Substitutions in a minibinder against an archaeal plasmid stabilization protein

The target is the plasmid stabilization system protein of Methanobrevibacter cuticularis.

Target sequence: MLINLKKDISFKIKVYPQVDKFLKRLSKKDPLNLKQVMGSIREIEKEPYKYGFIQGSVKARKKRKGDYRIIYMVDDSTNPPEILIFQAEHRKKVYKNIEDLL

Starting minibinder: SEEDREAAKSVARNLKGSIKDKLREARAAGDKDRERRIRALARELAEAIREGFNMDKLLDIMLRLFAQ

Computed backbone of the complex, before any changes:
Amino acid sequence: MLINLKKDISFKIKVYPQVDKFLKRLSKKDPLNLKQVMGSIREIEKEPYKYGFIQGSVKARKKRKGDYRIIYMVDDSTNPPEILIFQAEHRKKVYKNIEDLL
Amino acid sequence: SEEDREAAKSVARNLKGSIKDKLREARAAGDKDRERRIRALARELAEAIREGFNMDKLLDIMLRLFAQ
Repeated sequence: MLINLKKDISFKIKVYPQVDKFLKRLSKKDPLNLKQVMGSIREIEKEPYKYGFIQGSVKARKKRKGDYRIIYMVDDSTNPPEILIFQAEHRKKVYKNIEDLL
Repeated sequence: SEEDREAAKSVARNLKGSIKDKLREARAAGDKDRERRIRALARELAEAIREGFNMDKLLDIMLRLFAQ
């Protein structure tokens, strides 16, 4: 039964506070899109190394599905290894006012 | 790509919000050493933004912020 033997590596999901705030707002305003984002996070948990890097990055991976993009990183130095969710955002969101970020 | 640049801006915005929250917590606790370290991270964020939103630098700042 080799095709049914699997070693599930358990990854700990860590969602940073600003992402948690985003998910809470989404749960109130747009629960269908919340399900899409949570489904995307679950896909990352199942296959954390499947998705490619942000251009120019050796750490940040992106996963796109439907209208949303998730930026995350895998930390293998811990036991269990961790998946760090840094950003979840609508793919077409544009930030026009860069100086306000300073 | 432009999409990747917008993603980096979004990470930077989240990081700025997290810095503000952590700074508030350090001040409420009276922890002047932590406050100083967090202000240094805020300066690093401003530098990373001026350098064109280097994603790996933004993530390094965020990881160090949450290690405080």

Nothing here was tested at the bench, and all structures and effects on binding are computed predictions.

Round 1. Changing binder Asp56 to Leu is predicted to weaken binding greatly. In the binder's third helix, the aspartate hydrogen-bonds to target Ser57 and the backbone of Val58, and rests against Ser57 and Lys59. With leucine, the binder cannot be placed reliably on the target. Leucine's side chain accepts no hydrogen bonds, so the likely cost is a polar anchor on this target loop. The starting design remains the current lead.

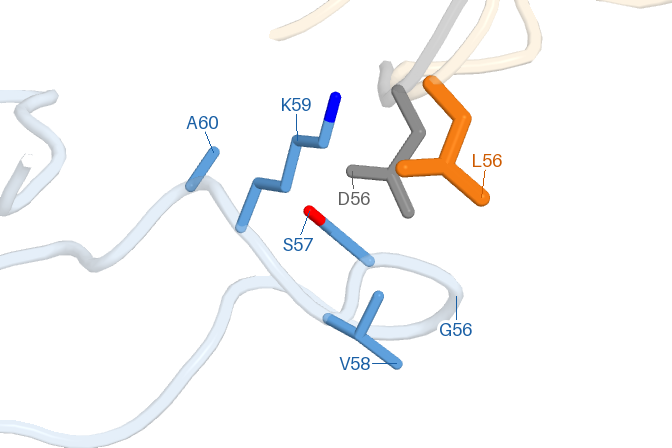
Binder Asp56 to Leu beside target Gly56 to Ala60, with the old side chain gray, the new one orange and target residues blue. Dashes in these pictures mark polar contacts in a single prediction; only those that persist from model to model count as bonds in the text.

Round 2. With Lys9 to Tyr and Asp21 to Gln, both in the first helix, predicted binding is essentially unchanged. Lys9 hydrogen-bonds to the backbone of target Tyr95 and packs on Tyr95 and Ile98. Tyrosine instead lies against target Lys96, Asn97 and Leu101, bonding to the Asn97 backbone. Gln21 gives up the aspartate's hydrogen bond to target Gln18 and salt bridge to Lys21, and binder Glu6 loses its hold on target Val94 and Tyr95. New contacts may offset the losses, and neither substitution is kept.

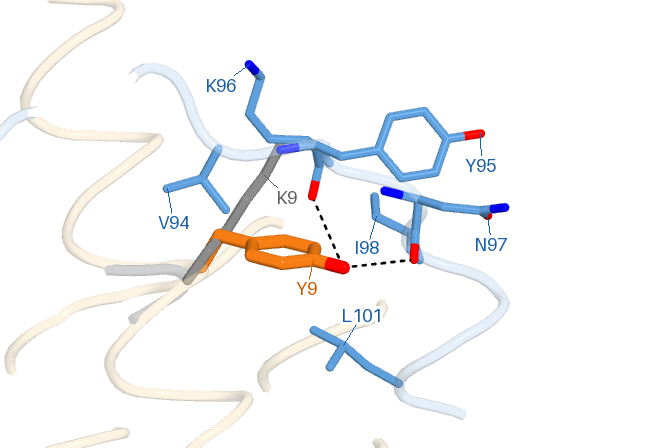
Binder Lys9 to Tyr, with target Val94 through Ile98 and Leu101.

Round 3. The pair Ile49 to Tyr and Asp56 to Lys scores far below the current lead. Ile49, in the second helix, normally touches target Leu102, but this variant has no dependable pose. Lysine removes the carboxylate and brings a positive charge toward target Lys59. Given round 1, losing Asp56 could suffice, so we learn little about Tyr49.

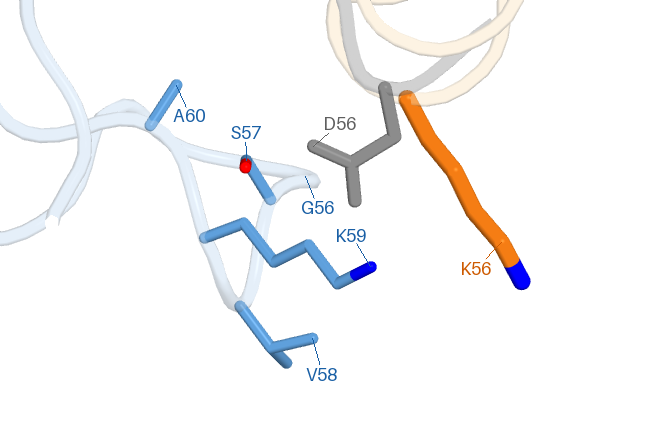
Binder Asp56 to Lys beside the target segment from Gly56 to Ala60.

Round 4. Lys16 to Ala leaves predicted binding about where it was. This first-helix lysine leans on target Leu101, and alanine makes no lasting contact. That touch on the target's C-terminal end apparently contributes little, and the current lead stands.

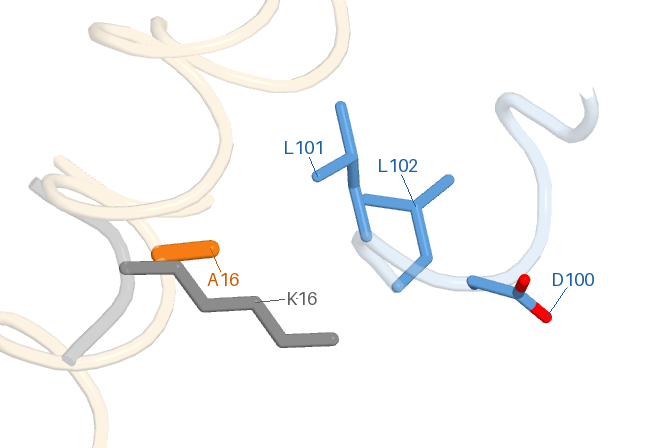
Binder Lys16 to Ala near target Asp100, Leu101 and Leu102.

Round 5. A variant with Ser10 to Val and Asp56 to Tyr is predicted to bind far worse. Ser10, in the first helix, hydrogen-bonds to target Gln87, Glu89 and Tyr95, which valine's side chain cannot do. Tyrosine puts a bulky ring where the small carboxylate meets the target loop. No trustworthy pose emerges, and since replacing Asp56 is damaging by itself, the valine's share is unknown.

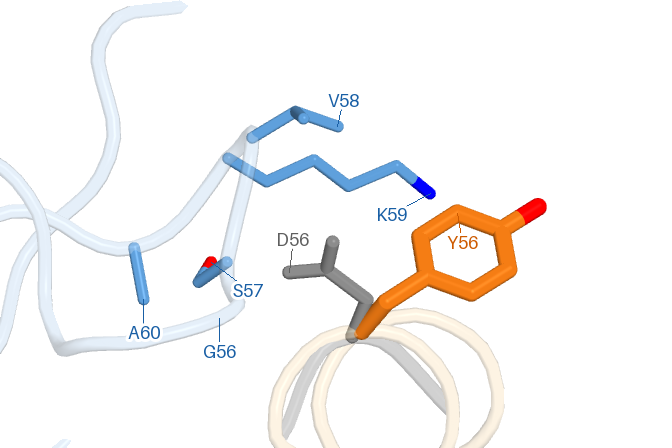
Binder Asp56 to Tyr, laid onto the earlier design's pose, beside target Gly56 to Ala60.

Round 6. Arg13 to Ile together with Phe53 to Tyr scores level with the current lead. In the first helix, Ile13 keeps the arginine's packing on target Tyr95 and adds Ile98 and Leu101. In the loop before the third helix, Tyr53 keeps the phenylalanine's contact with target Ile98 but loses Leu101. Hydrophobic coverage seems redistributed more than improved, and the pair is dropped.

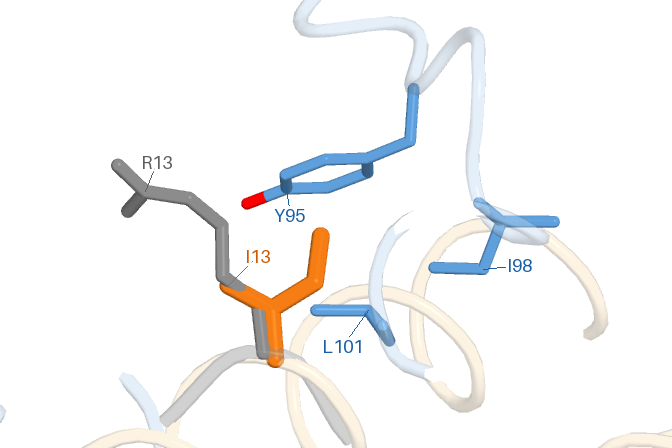
Binder Arg13 to Ile, with target Tyr95, Ile98 and Leu101.

Round 7. For Ser18 to Ala, predicted binding shows no real change. Either side chain at this first-helix position only grazes target Gln18, so the hydroxyl seems to do little at the interface. Binder Lys16 slips off target Leu101 without evident cost, consistent with round 4. The serine stays.

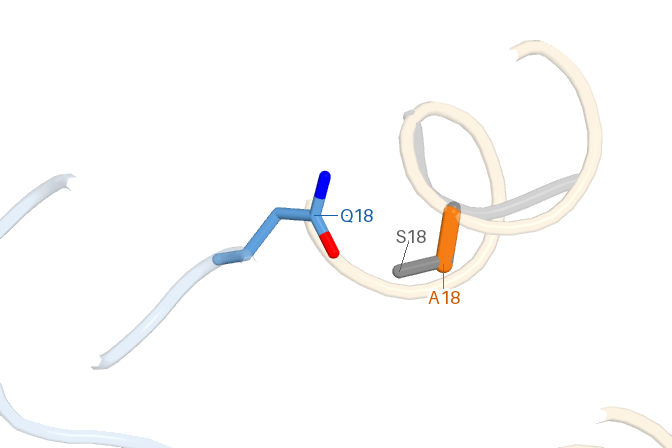
Binder Ser18 to Ala near target Gln18.

Round 8. Gly17 to Ala is predicted to strengthen binding. Glycine hardly reaches target Gln18 from the first helix, whereas alanine's methyl group packs against it. The backbone of binder Ser10 also gains a hydrogen bond to target Gln87. The methyl probably fills a small gap, and alanine's greater helix propensity may steady the binder too. This variant becomes the current lead.

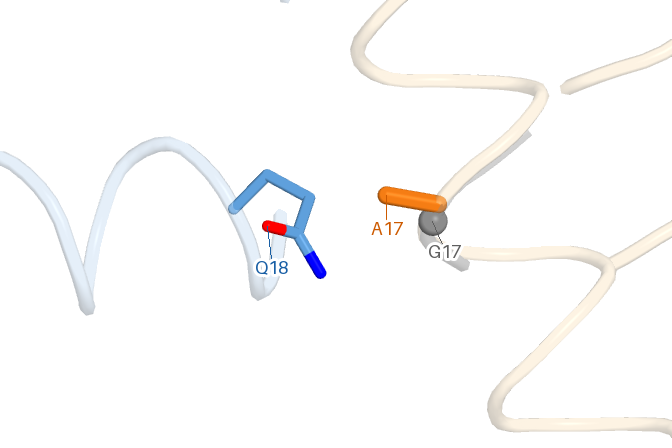
Binder Gly17 to Ala beside target Gln18.

Round 9. With Asp56 to Arg, predicted binding is sharply reduced. Arginine merely brushes target Gly56 and Val58, and the aspartate's hydrogen bonds are gone. The disturbance spreads: binder Leu59 leaves target Ala60 and touches Met73, while binder Arg13 comes near the like charge of target Lys93. Since hydrophobic and basic replacements both score poorly on their own, the loop appears to need a compact hydrogen-bond acceptor here.

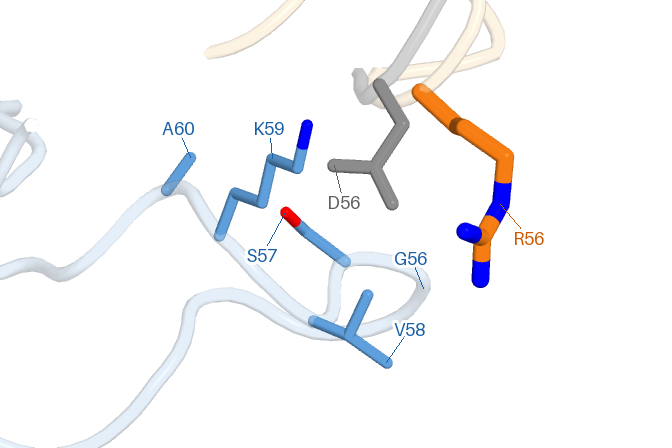
Binder Asp56 to Arg beside target Gly56 to Ala60.

Round 10. Combining Lys9 to His with Phe53 to His is predicted to weaken binding. In the current lead, Lys9 bonds to the backbone of target Tyr95 and packs on Tyr95 and Leu101, while Phe53 covers target Ile98 and Leu101. Neither histidine holds a contact, and binder Glu6 also lets go. Tyrosine, tolerated at each position in earlier pairs, still touched the target's tail, so histidine may be too small or polar to do so. The two effects cannot be separated.

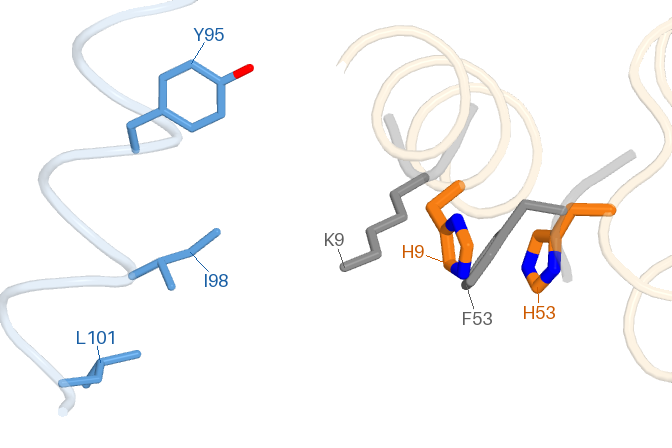
Binder Lys9 to His and Phe53 to His, with target Tyr95, Ile98 and Leu101.

Round 11. Ala7 to Glu plus Asp21 to His scores far below the current lead. In the first helix, Glu7 retains alanine's packing on target Arg69 and Ile71 and adds salt bridges to Lys62 and Arg69. However, His21 loses target Gln18 and Lys21, and binder Glu6 and Lys9 lose their bonds to the target Tyr95 backbone. Similar losses were tolerated in round 2, so I suspect the larger, charged glutamate shifts the helix from its seat, though it was not tried alone.

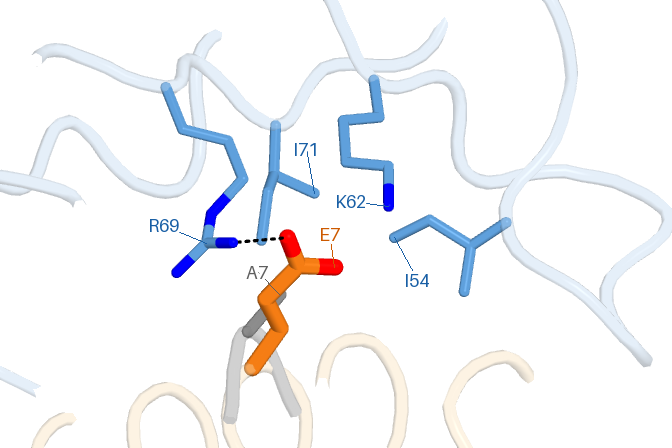
Binder Ala7 to Glu among target Ile54, Lys62, Arg69 and Ile71.

Round 12. With Leu45 to Tyr and Leu63 to Gln, predicted binding is improved. Leu45, in the second helix, has no stable target contact, but the longer tyrosine packs on target Leu101 and hydrogen-bonds to its backbone. In the third helix, Gln63 keeps leucine's packing on target Met73 and Phe86 and adds Leu84. Binder Asn14 gains a bond to the target Phe86 backbone, and binder Lys16 trades its backbone bond from target Leu101 to Asp100. Extra reach at either site could explain the gain, and both substitutions enter the new current lead.

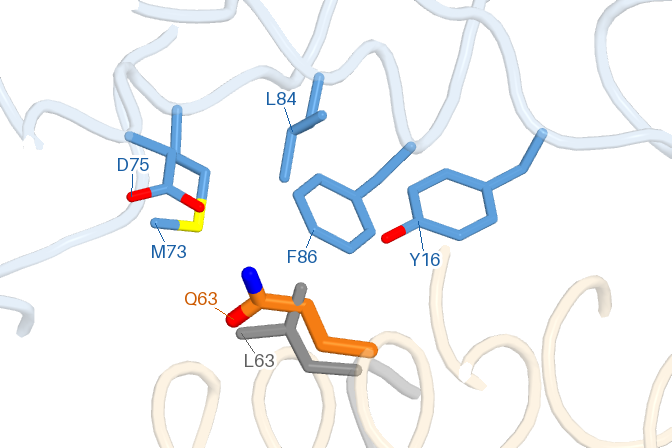
Binder Leu63 to Gln, with target Tyr16, Met73, Asp75, Leu84 and Phe86.

Round 13. Arg39 to Leu with Met62 to Ala is predicted to bind much worse. Position 39, in the second helix, makes no steady contact with either side chain. In the third helix, Ala62 still touches target Tyr16 and Phe86, as methionine does, so the contacts alone do not explain the drop. A methyl group may cover these rings too thinly, or losing Arg39 may unsettle the binder's own fold.

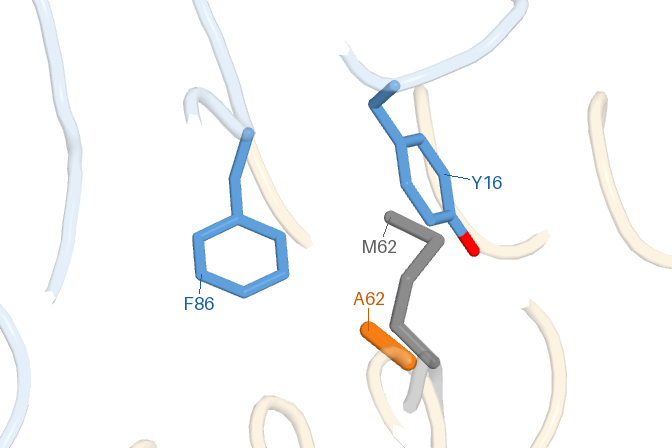
Binder Met62 to Ala beside target Tyr16 and Phe86.

Round 14. Asp4 to Thr and Gln63 to Met together leave predicted binding about the same. Near the start of the first helix, Thr4 still packs on target Ile54 but lacks the aspartate's bond to the Gln55 backbone and salt bridge to Lys62. Binder Glu3 picks up that lysine, perhaps compensating. Met63 touches the same target Met73, Leu84 and Phe86 as glutamine, suggesting that shape matters more there than the amide. Neither is retained.

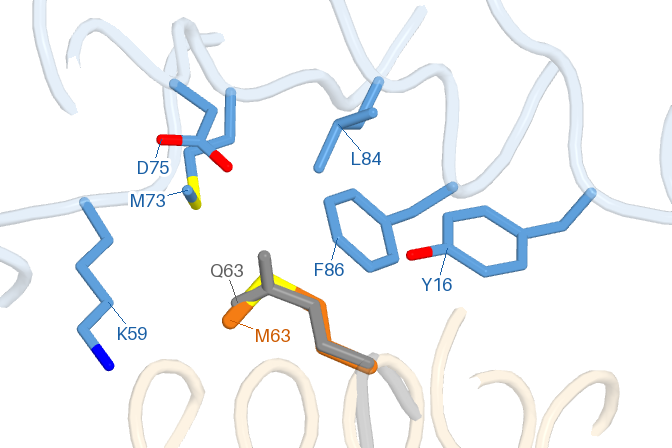
Binder Gln63 to Met, with target Tyr16, Lys59, Met73, Asp75, Leu84 and Phe86.

Round 15. For Glu6 to Ile paired with Leu59 to Asn, predicted binding falls steeply. Glu6 packs on target Val94 and bonds to the Tyr95 backbone, whereas isoleucine only skims that region. Leu59, in the third helix, nestles among target Lys59, Ala60, Met73 and Phe86, and asparagine keeps only Phe86. Because Glu6's contacts were lost without net cost in round 2, a polar amide in this largely hydrophobic site is the likelier cause, though unproven.

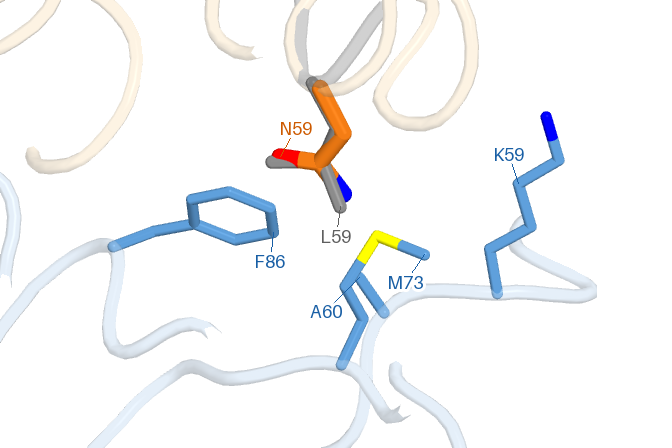
Binder Leu59 to Asn among target Lys59, Ala60, Met73 and Phe86.

Round 16. Asp56 to Ile with Gln63 to Glu is predicted to weaken binding severely. Isoleucine scarcely meets target Gly56 and Ser57, losing the bonds to Ser57 and the Val58 and Lys59 backbone. Glu63 forms a salt bridge with target Lys59 but abandons Met73, Leu84 and Phe86. Losing Asp56 could again be enough, and the new ion pair does not make up for it.

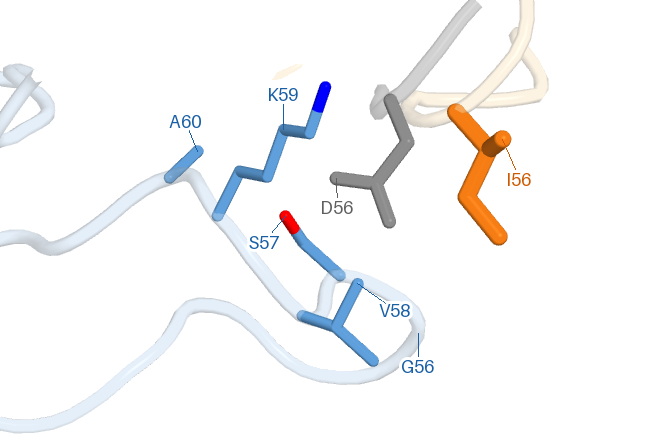
Binder Asp56 to Ile beside target Gly56 to Ala60.

The best design is the one from round 12, carrying Gly17 to Ala, Leu45 to Tyr and Leu63 to Gln. It is predicted to bind far better than the starting design, with a confidently modelled interface.

Final minibinder: SEEDREAAKSVARNLKASIKDKLREARAAGDKDRERRIRALAREYAEAIREGFNMDKLLDIMQRLFAQ

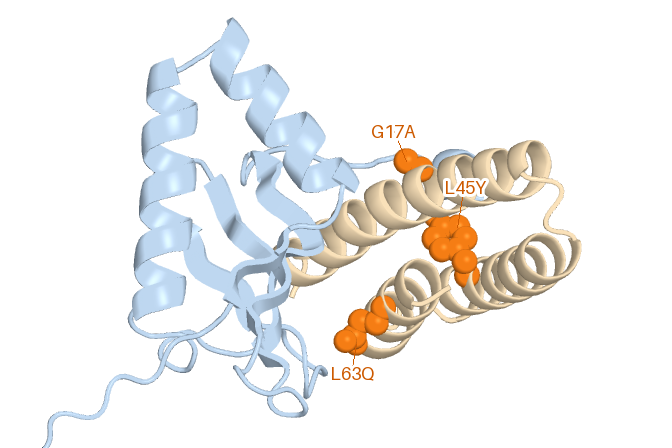
The final complex, with the target pale blue, the binder pale orange and side chains that differ from the start as orange spheres.

Above all, the predictions favor aspartate at binder position 56, hydrogen-bonded to the target loop from Ser57 to Lys59. Every variant replacing it, whether with an aliphatic, aromatic or basic residue, scores far lower. Beside it, they favor covering target Tyr16, Met73, Leu84 and Phe86 with substantial, uncharged side chains: leucine at binder position 59, methionine at 62, and glutamine or methionine at 63. The evidence against shrinking these or adding charge comes only from paired substitutions.

Along the binder's first helix, the predictions favor alanine over glycine at 17, against target Gln18. More tentatively, they favor keeping Ala7 small and Ser10 able to hydrogen-bond to target Gln87. The target's tail, from Tyr95 to Leu102, appears to suit long or aromatic side chains such as binder Lys9, Tyr45 and Phe53, while histidine at both 9 and 53 is best avoided. Binder positions 16 and 18 look forgiving, and a new salt bridge is not expected to pay when existing packing or backbone hydrogen bonds are lost with it.